# A minibinder for the glycerol-3-phosphate responsive antiterminator

The target was the glycerol-3-phosphate responsive antiterminator from Thermoanaerobacteraceae.

Target sequence: MKDKILETMTEFPIIAAVREIKDVKEAVSSNTQVIFLLSGDIMNICDLVDFIKKNGKIAFVHFDLIEGLGKDTKAVEYIAERIKPHGIISTRNNILDHAKDFGLFSIQRLFMLDSQALKTGLSSAKQIRPDAVEILPGIMPSIIKEVANDVLMPVIAGGLVRTKEEVINAIKAGAIAVSTSEKSLWFIE

Starting binder sequence: MSDDELFAAFLRAYREQRGPNLEERRELRRSGDRDAWRAYQRRMQAIFDPLVAEYERRRRRAR

Here is the predicted structure of the unmutated complex.
């Protein structure tokens, strides 16, 4: 399963980053095959994931952003057993560790604000060993290249990516895929 | 050729490299060999250099 997720990301490297629930239908109808749910709550997240999966697409939920769900390891169990996304996105080390125990594809989100954030993020990714890392913002190719050359897992570029040139630059720098909320990019074949 | 067609051509070229390297990527991930992983990443980055240069050259001409 995890190898199939990586294969899909490299074949369809534009990931729909859905920040508002109203945009889920558009993401599902697009050419993207991997969808990051960056919104949702305990009342609707099952239905949203189910809808994405029923349309043959890969669903990720952002653990940290689900409203009404606890921020602990029991919540990871609930996600894995009841919500059943293909994977989760989180900034939280203990959450990422537990996601692997349940066979969820784990994406560690790293915010590259300065030199210290880069150093700390690289150290954290090497210790946690998520299935992939997402680097934010996705518009700094030199940082993407440095991370991709240094860590043992695929790199996804996300945040502030709005143009075709920015997608090309991220992939050239070593990202396997790019997450974007720019809807025009979702419909590129 | 439009910008959309050039971008689609870039994505097609990217996808073509996926198949030949899929088994290698799986083995590298299992092994945890950092040096081998870095070498793999450099090879993948280098494959795109001429494609990106062509895309950028065409965009500069369109200005």
């Amino acid at each position: 399963m995890k190898d199939k997720i990586l294969e899909t990301m490299t074949e369809f490297p534009i990931i729909a980053a859905v920040r508002e629930i109203k945009d889920v239908k558009e993401a599902v109808s697009s050419n993207t095959q991997v969808i990051f749910l960056l919104s949702g709550d305990i009342m609707n997240i099952c239905d949203l994931v189910d809808f994405i999966k029923k349309n043959g697409k890969i669903a990720f939920v952002h653990f940290d952003l689900i409203e009404g769900l606890g921020k602990d390891t029991k919540a990871v169990e609930y996600i894995a057993e009841r919500i059943k996304p293909h994977g989760i996105i989180s900034t939280r080390n203990n959450i990422l560790d537990h996601a692997k125990d349940f066979g969820l594809f784990s994406i560690q989100r790293l915010f590259m604000l300065d030199s210290q954030a880069l150093k700390t993020g690289l150290s954290s990714a090497k210790q946690i060993r998520p299935d992939a890392v997402e680097i934010l913002p996705g518009i700094m190719p030199s940082i993407i290249k440095e991370v991709a050359n240094d860590v043992l897992m695929p790199v996804i570029a996300g945040g502030l990516v709005r143009t075709k040139e920015e997608v090309i630059n991220a992939i050239k720098a070593g990202a396997i895929a790019v997450s974007t909320s720019e809807k025009s990019l979702w419909f590129i074949e | 050729m439009s910008d959309d067609e050039l971008f689609a051509a870039f994505l097609r070229a990217y996808r073509e490299q996926r198949g030949p390297n899929l088994e290698e990527r799986r083995e590298l991930r299992r092994s945890g060999d950092r040096d081998a992983w870095r070498a793999y990443q450099r090879r993948m980055q280098a494959i795109f250099d001429p494609l990106v240069a062509e895309y950028e050259r065409r965009r500069r001409r369109a200005r």

No experiment lay behind the structures or binding outcomes described here; all were computed predictions.

## Contacts along helix 1

Provided it had phenylalanine in place of Tyr14 and asparagine in place of Gln41, the binder was predicted to keep about the same hold on the target. On helix 1, Phe14 still lay against the target's Pro13, Ile171 and Ile176, but lost the contact with Thr10 and the hydrogen bond to the Ile176 backbone. On helix 2, Asn41 turned a glancing contact into a hydrogen bond to the backbone of target Ala148. Loss and gain may have cancelled, and the starting sequence remained the working design.

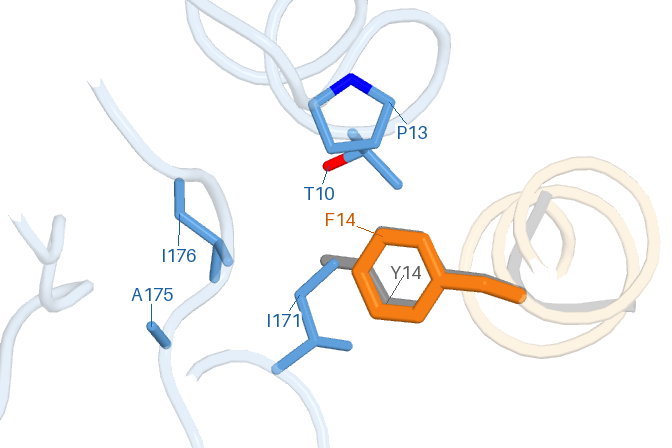
Phenylalanine (orange) in place of Tyr14 (gray), with target Thr10, Pro13, Ile171 and Ile176 (blue). The close-ups each come from a single predicted structure, whose polar contacts are dashed; the text goes by what most predictions agree on, which may be fewer bonds.

With alanine in place of Arg26, the modelled binder appeared to bind about as tightly. Arginine had formed a salt bridge with target Asp3, whereas alanine made no lasting contact. The bridge probably contributed little, as is common where water competes for charges. Arg26 stayed.

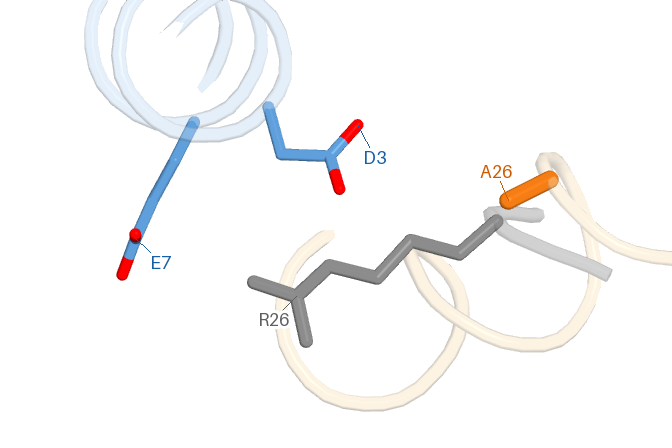
Alanine in place of Arg26, with target Asp3 and Glu7.

Carrying serine in place of Arg29, the binder was predicted to bind better than the working design. It exchanged a salt bridge with target Asp3 for a hydrogen bond to the backbone of target Leu152, and binder Leu22 gained contact with target Leu6. A short side chain gives up little freedom in forming such a bond, which may explain the gain. Ser29 was carried forward.

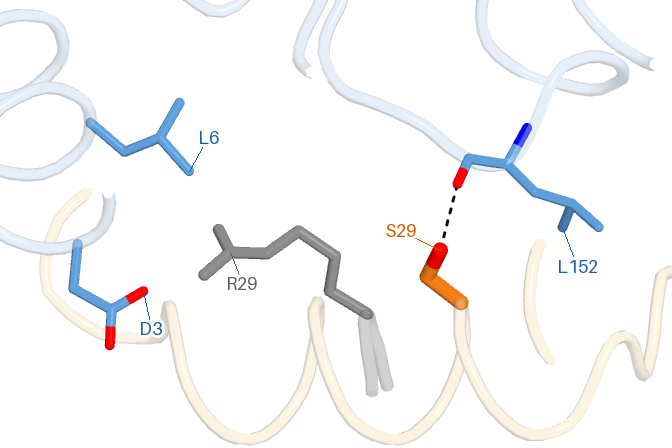
Serine in place of Arg29, with target Asp3, Leu6 and Leu152.

## The aromatic positions of both helices

Provided methionine stood in place of Phe48, the binder's hold was expected to tighten greatly. This helix 2 phenylalanine had found no stable partner, but methionine rested against target Ile171 and Lys172. Its flexible, unbranched chain presumably fitted where a rigid ring could not. Other contacts shifted too, with binder Arg25 reaching target Pro154 and binder Phe10 leaving target Ile171. Met48 joined the working design.

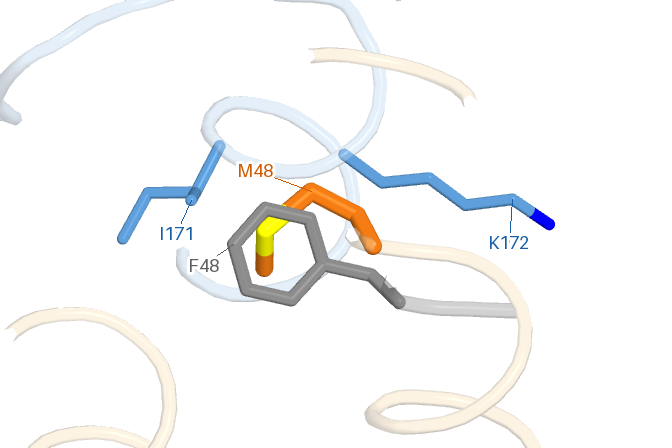
Methionine in place of Phe48, with target Ile171 and Lys172.

With glutamate in place of Phe10 and isoleucine in place of Trp37, the binder was predicted to bind far less tightly. Phe10 had touched target Ile168, while Trp37 had covered target Asn149, Val151, Leu152 and Met153 and hydrogen-bonded to the nearby backbone. No reliable bound structure emerged, so either a charge beside a nonpolar surface or the missing indole ring could have been responsible. The mutant was dropped.

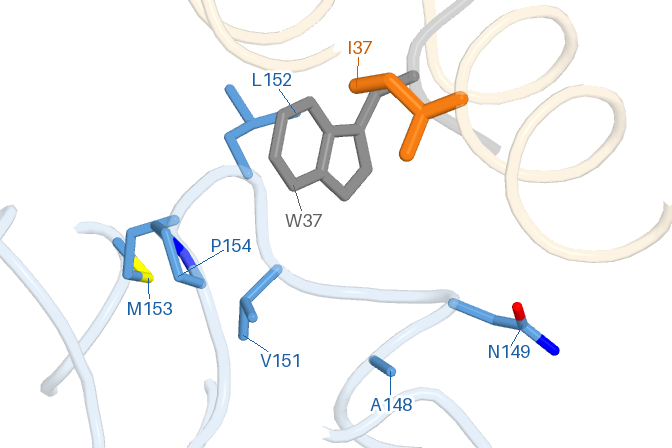
Isoleucine in place of Trp37, with target Asn149, Val151, Leu152 and Met153.

Carrying leucine in place of Phe7 and alanine in place of Val52, the binder was computed to bind worse than the working design. Leu7 kept the target's Lys164, Ile168 and Ile188 but no longer reached Ile14 or Val167. Ala52 lost target Ile168, and binder Met48 lost its contacts as well. The smaller side chains probably left this hydrophobic patch underfilled, and neither was kept.

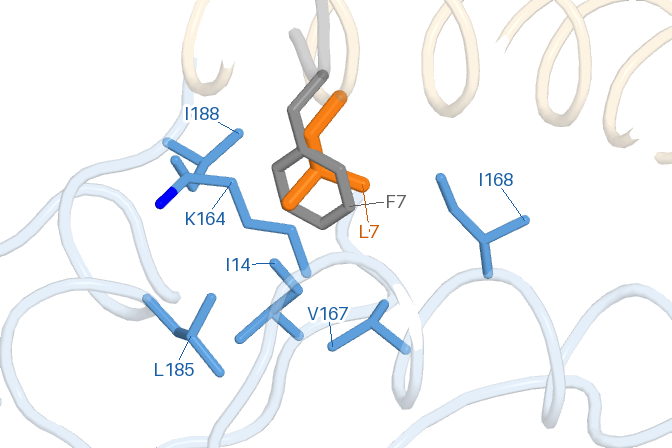
Leucine in place of Phe7, with target Ile14, Lys164, Val167, Ile168 and Ile188.

Provided it had leucine in place of Gly19 and isoleucine in place of Trp37, the binder's predicted hold stayed about level. Ile37 retained only target Leu152 and lost the backbone hydrogen bonds, but Leu19 met target Thr10 and Glu11, where glycine had hardly made contact. Binder Arg25 also gained bonds to the target backbone, so the losses may have been offset. This cast suspicion on Glu10 in the earlier Ile37 mutant, without isolating it. The working design was unchanged.

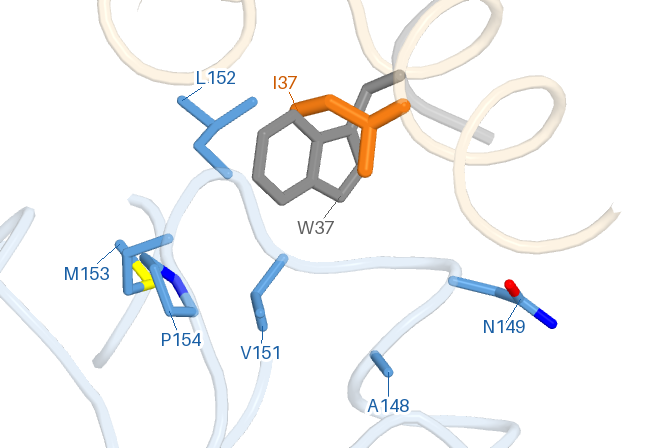
Isoleucine in place of Trp37, with target Ala148, Val151, Leu152 and Pro154.

## Polar positions and their neighbours

With glutamate in place of Gln41, the modelled binder appeared to bind less tightly. In the working design, glutamine lay against target Ala148 and Asn149; glutamate kept only Asn149. Because the two side chains are similar in size, the likely cause was the new negative charge, perhaps unwelcome near target Asp150. Gln41 was retained.

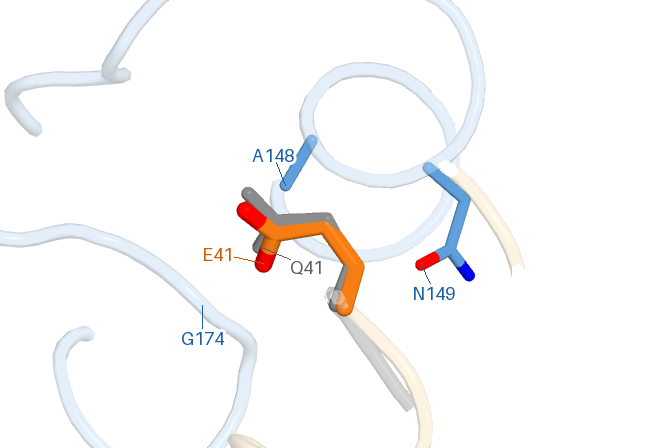
Glutamate in place of Gln41, with target Ala148, Asn149 and Gly174.

Carrying glutamate in place of Asp4, the binder was predicted to bind worse. Near the start of helix 1, aspartate had formed a salt bridge with target Lys164 and touched target Ile188, but glutamate merely grazed the lysine. The charge was the same, so the extra methylene group probably misplaced it. Asp4 stayed.

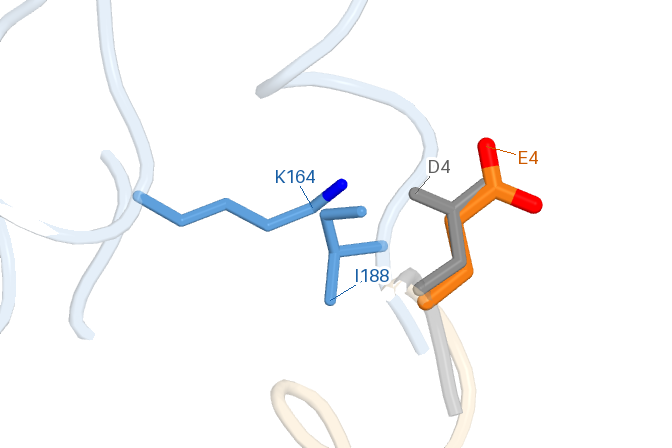
Glutamate in place of Asp4, with target Lys164 and Ile188.

Provided it had methionine in place of Arg15 and arginine in place of Asp33, the binder's hold was expected to loosen sharply. Arg15 had lain against target Glu11 and hydrogen-bonded to its backbone, while Asp33, in the binder's loop, had no regular contact. The mutant could not be placed on the target with confidence, and the contacts did not explain so large a loss. Neither replacement was kept.

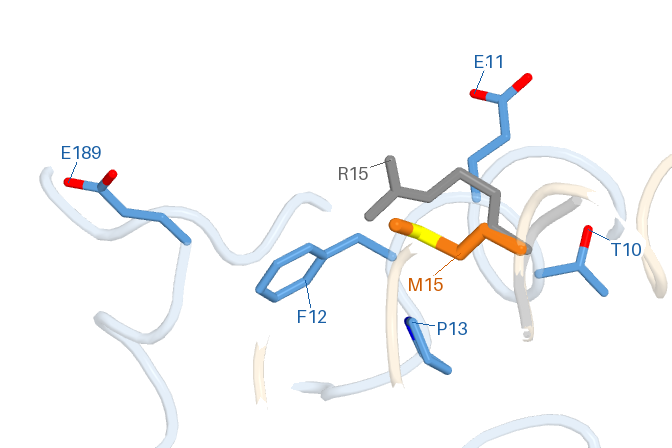
Methionine in place of Arg15, with target Thr10, Glu11, Pro13 and Glu189.

With tyrosine in place of Trp37 and aspartate in place of Gln41, the binder was computed to bind far less tightly. The original residues, a turn apart on helix 2, had both engaged target Ala148 and Asn149. A smaller ring and an added negative charge may together have disrupted that patch, although no dependable complex was available to show it. The mutant was set aside.

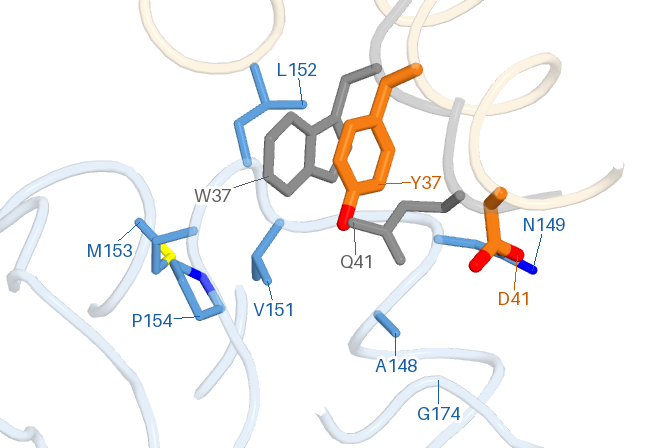
Tyrosine in place of Trp37 and aspartate in place of Gln41, with target Ala148, Asn149, Val151 and Leu152.

Carrying glutamate in place of its own Asp3, the binder was predicted to bind like the working design. Either acid only brushed target Lys164, so length apparently mattered less here than at binder position 4. The replacement was not adopted.

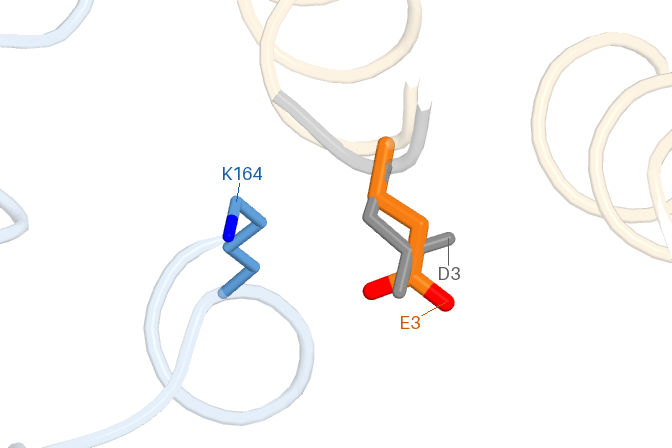
Glutamate in place of binder Asp3, with target Lys164.

Provided it had aspartate in place of Leu11 and asparagine in place of Gln45, the binder's predicted hold loosened greatly. Leu11 had sat at the edge of the target's nonpolar Pro13, Ile14, Ile171 and Ile188, where a charge would probably be costly. Gln45 had hydrogen-bonded to target Asn149 and the Ala173 backbone, which a shorter amide might not reach. Without a trustworthy bound structure, both explanations remained conjecture. The working design stood.

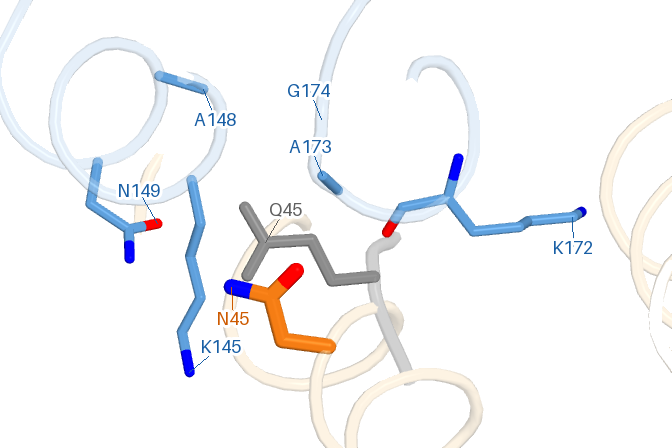
Asparagine in place of Gln45, with target Lys145, Asn149 and Ala173.

## The arginine-rich stretch of helix 1 and the middle of helix 2

With alanine in place of Arg15 and methionine in place of Arg25, the modelled binder appeared to bind far more tightly. Ala15 still touched target Glu11, without the hydrogen bond, and Met25 took over the contact with target Pro154. Binder Leu11 settled against target Pro13, and binder Arg18 and Leu22 against target Thr10. Methionine may have suited the nonpolar proline ring, and alanine may have let the helix sit closer, but their shares could not be separated. Both were carried forward.

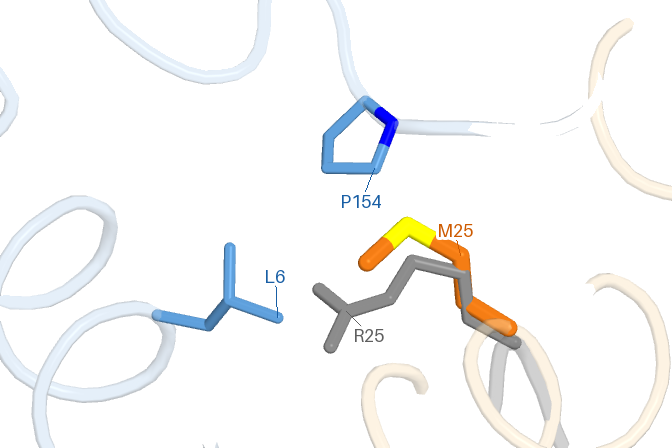
Methionine in place of Arg25, with target Leu6 and Pro154.

Carrying arginine in place of both Leu22 and Ser29, the binder was predicted to bind worse than the working design. Arg22 traded leucine's packing against target Thr10 for a hydrogen bond and formed a salt bridge with target Glu11. Arg29 paired with target Asp131 but gave up the hydrogen bonds to target Arg129 and Leu152. The new salt bridges apparently did not repay these losses, and the mutant was dropped.

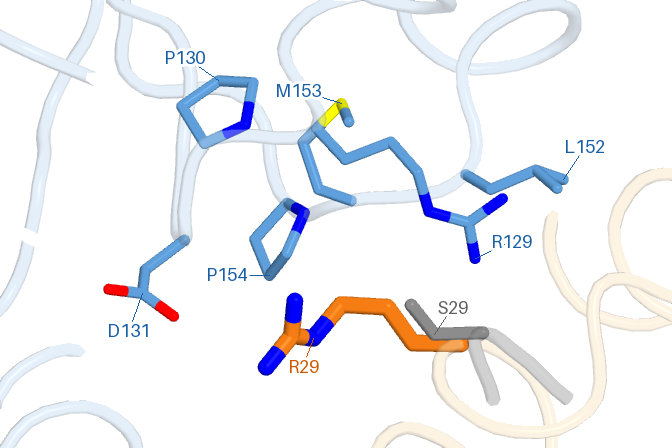
Arginine in place of Ser29, with target Arg129, Asp131 and Leu152.

Provided it had arginine in place of Gln45 and phenylalanine in place of Tyr55, the binder's hold was expected to change little. Arg45 kept the hydrogen bond to target Asn149, although it lost the one to the Ala173 backbone and brought a like charge near target Lys145. Phe55 met target Ile168 as tyrosine had, suggesting that the ring mattered more than the hydroxyl. Neither replacement was adopted.

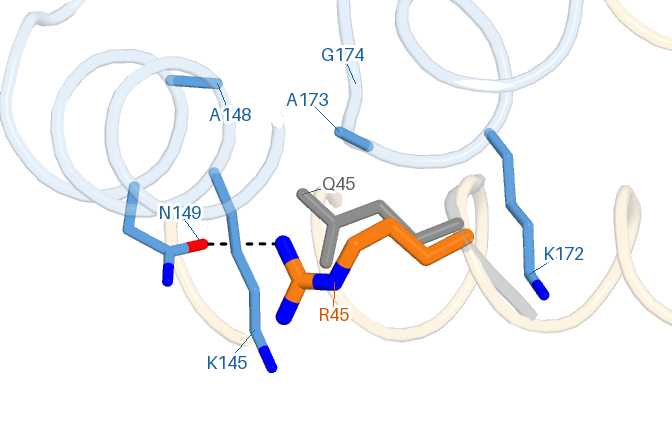
Arginine in place of Gln45, with target Lys145, Asn149 and Ala173.

## The interface as a whole

The best design combined Ala15, Met25, Ser29 and Met48. It was predicted to bind far better than the starting binder, and its interface was modelled with confidence.

Final binder sequence: MSDDELFAAFLRAYAEQRGPNLEEMRELSRSGDRDAWRAYQRRMQAIMDPLVAEYERRRRRAR

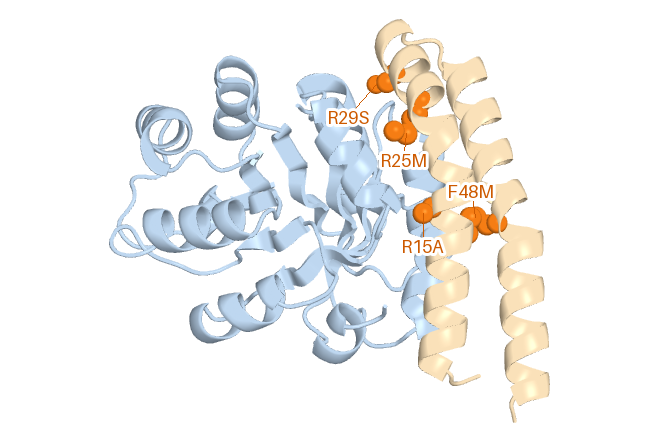
The final complex, with the target pale blue, the binder pale orange and the side chains that differ from the start as orange spheres.

The predictions favored a well-filled hydrophobic face. Binder Phe7, Phe10, Leu11, Tyr14, Met48, Val52 and Tyr55 covered the target surface around Pro13, Ile14, Ile168 and Ile171, with flexible methionine much preferred to phenylalanine at position 48. Around target Leu152 and Pro154, they favored a small hydrogen-bonding serine at binder position 29, and methionine at 25 together with alanine at 15. Binder Trp37 supplied broad contact there, although isoleucine was tolerated alongside Leu19.

Among the binder's polar positions, the predictions favored a short acid at 4 to meet target Lys164, neutral glutamine at 41, and probably a side chain at 45 long enough to reach target Asn149. They disfavored mutants that put acids at 10, 11 or 41, shrank 7 and 52 together, paired Met15 with Arg33, or put arginine at both 22 and 29, although most of that evidence came from double replacements. Overall, the modelled target rewarded close nonpolar fit and well-placed hydrogen bonds more than additional salt bridges.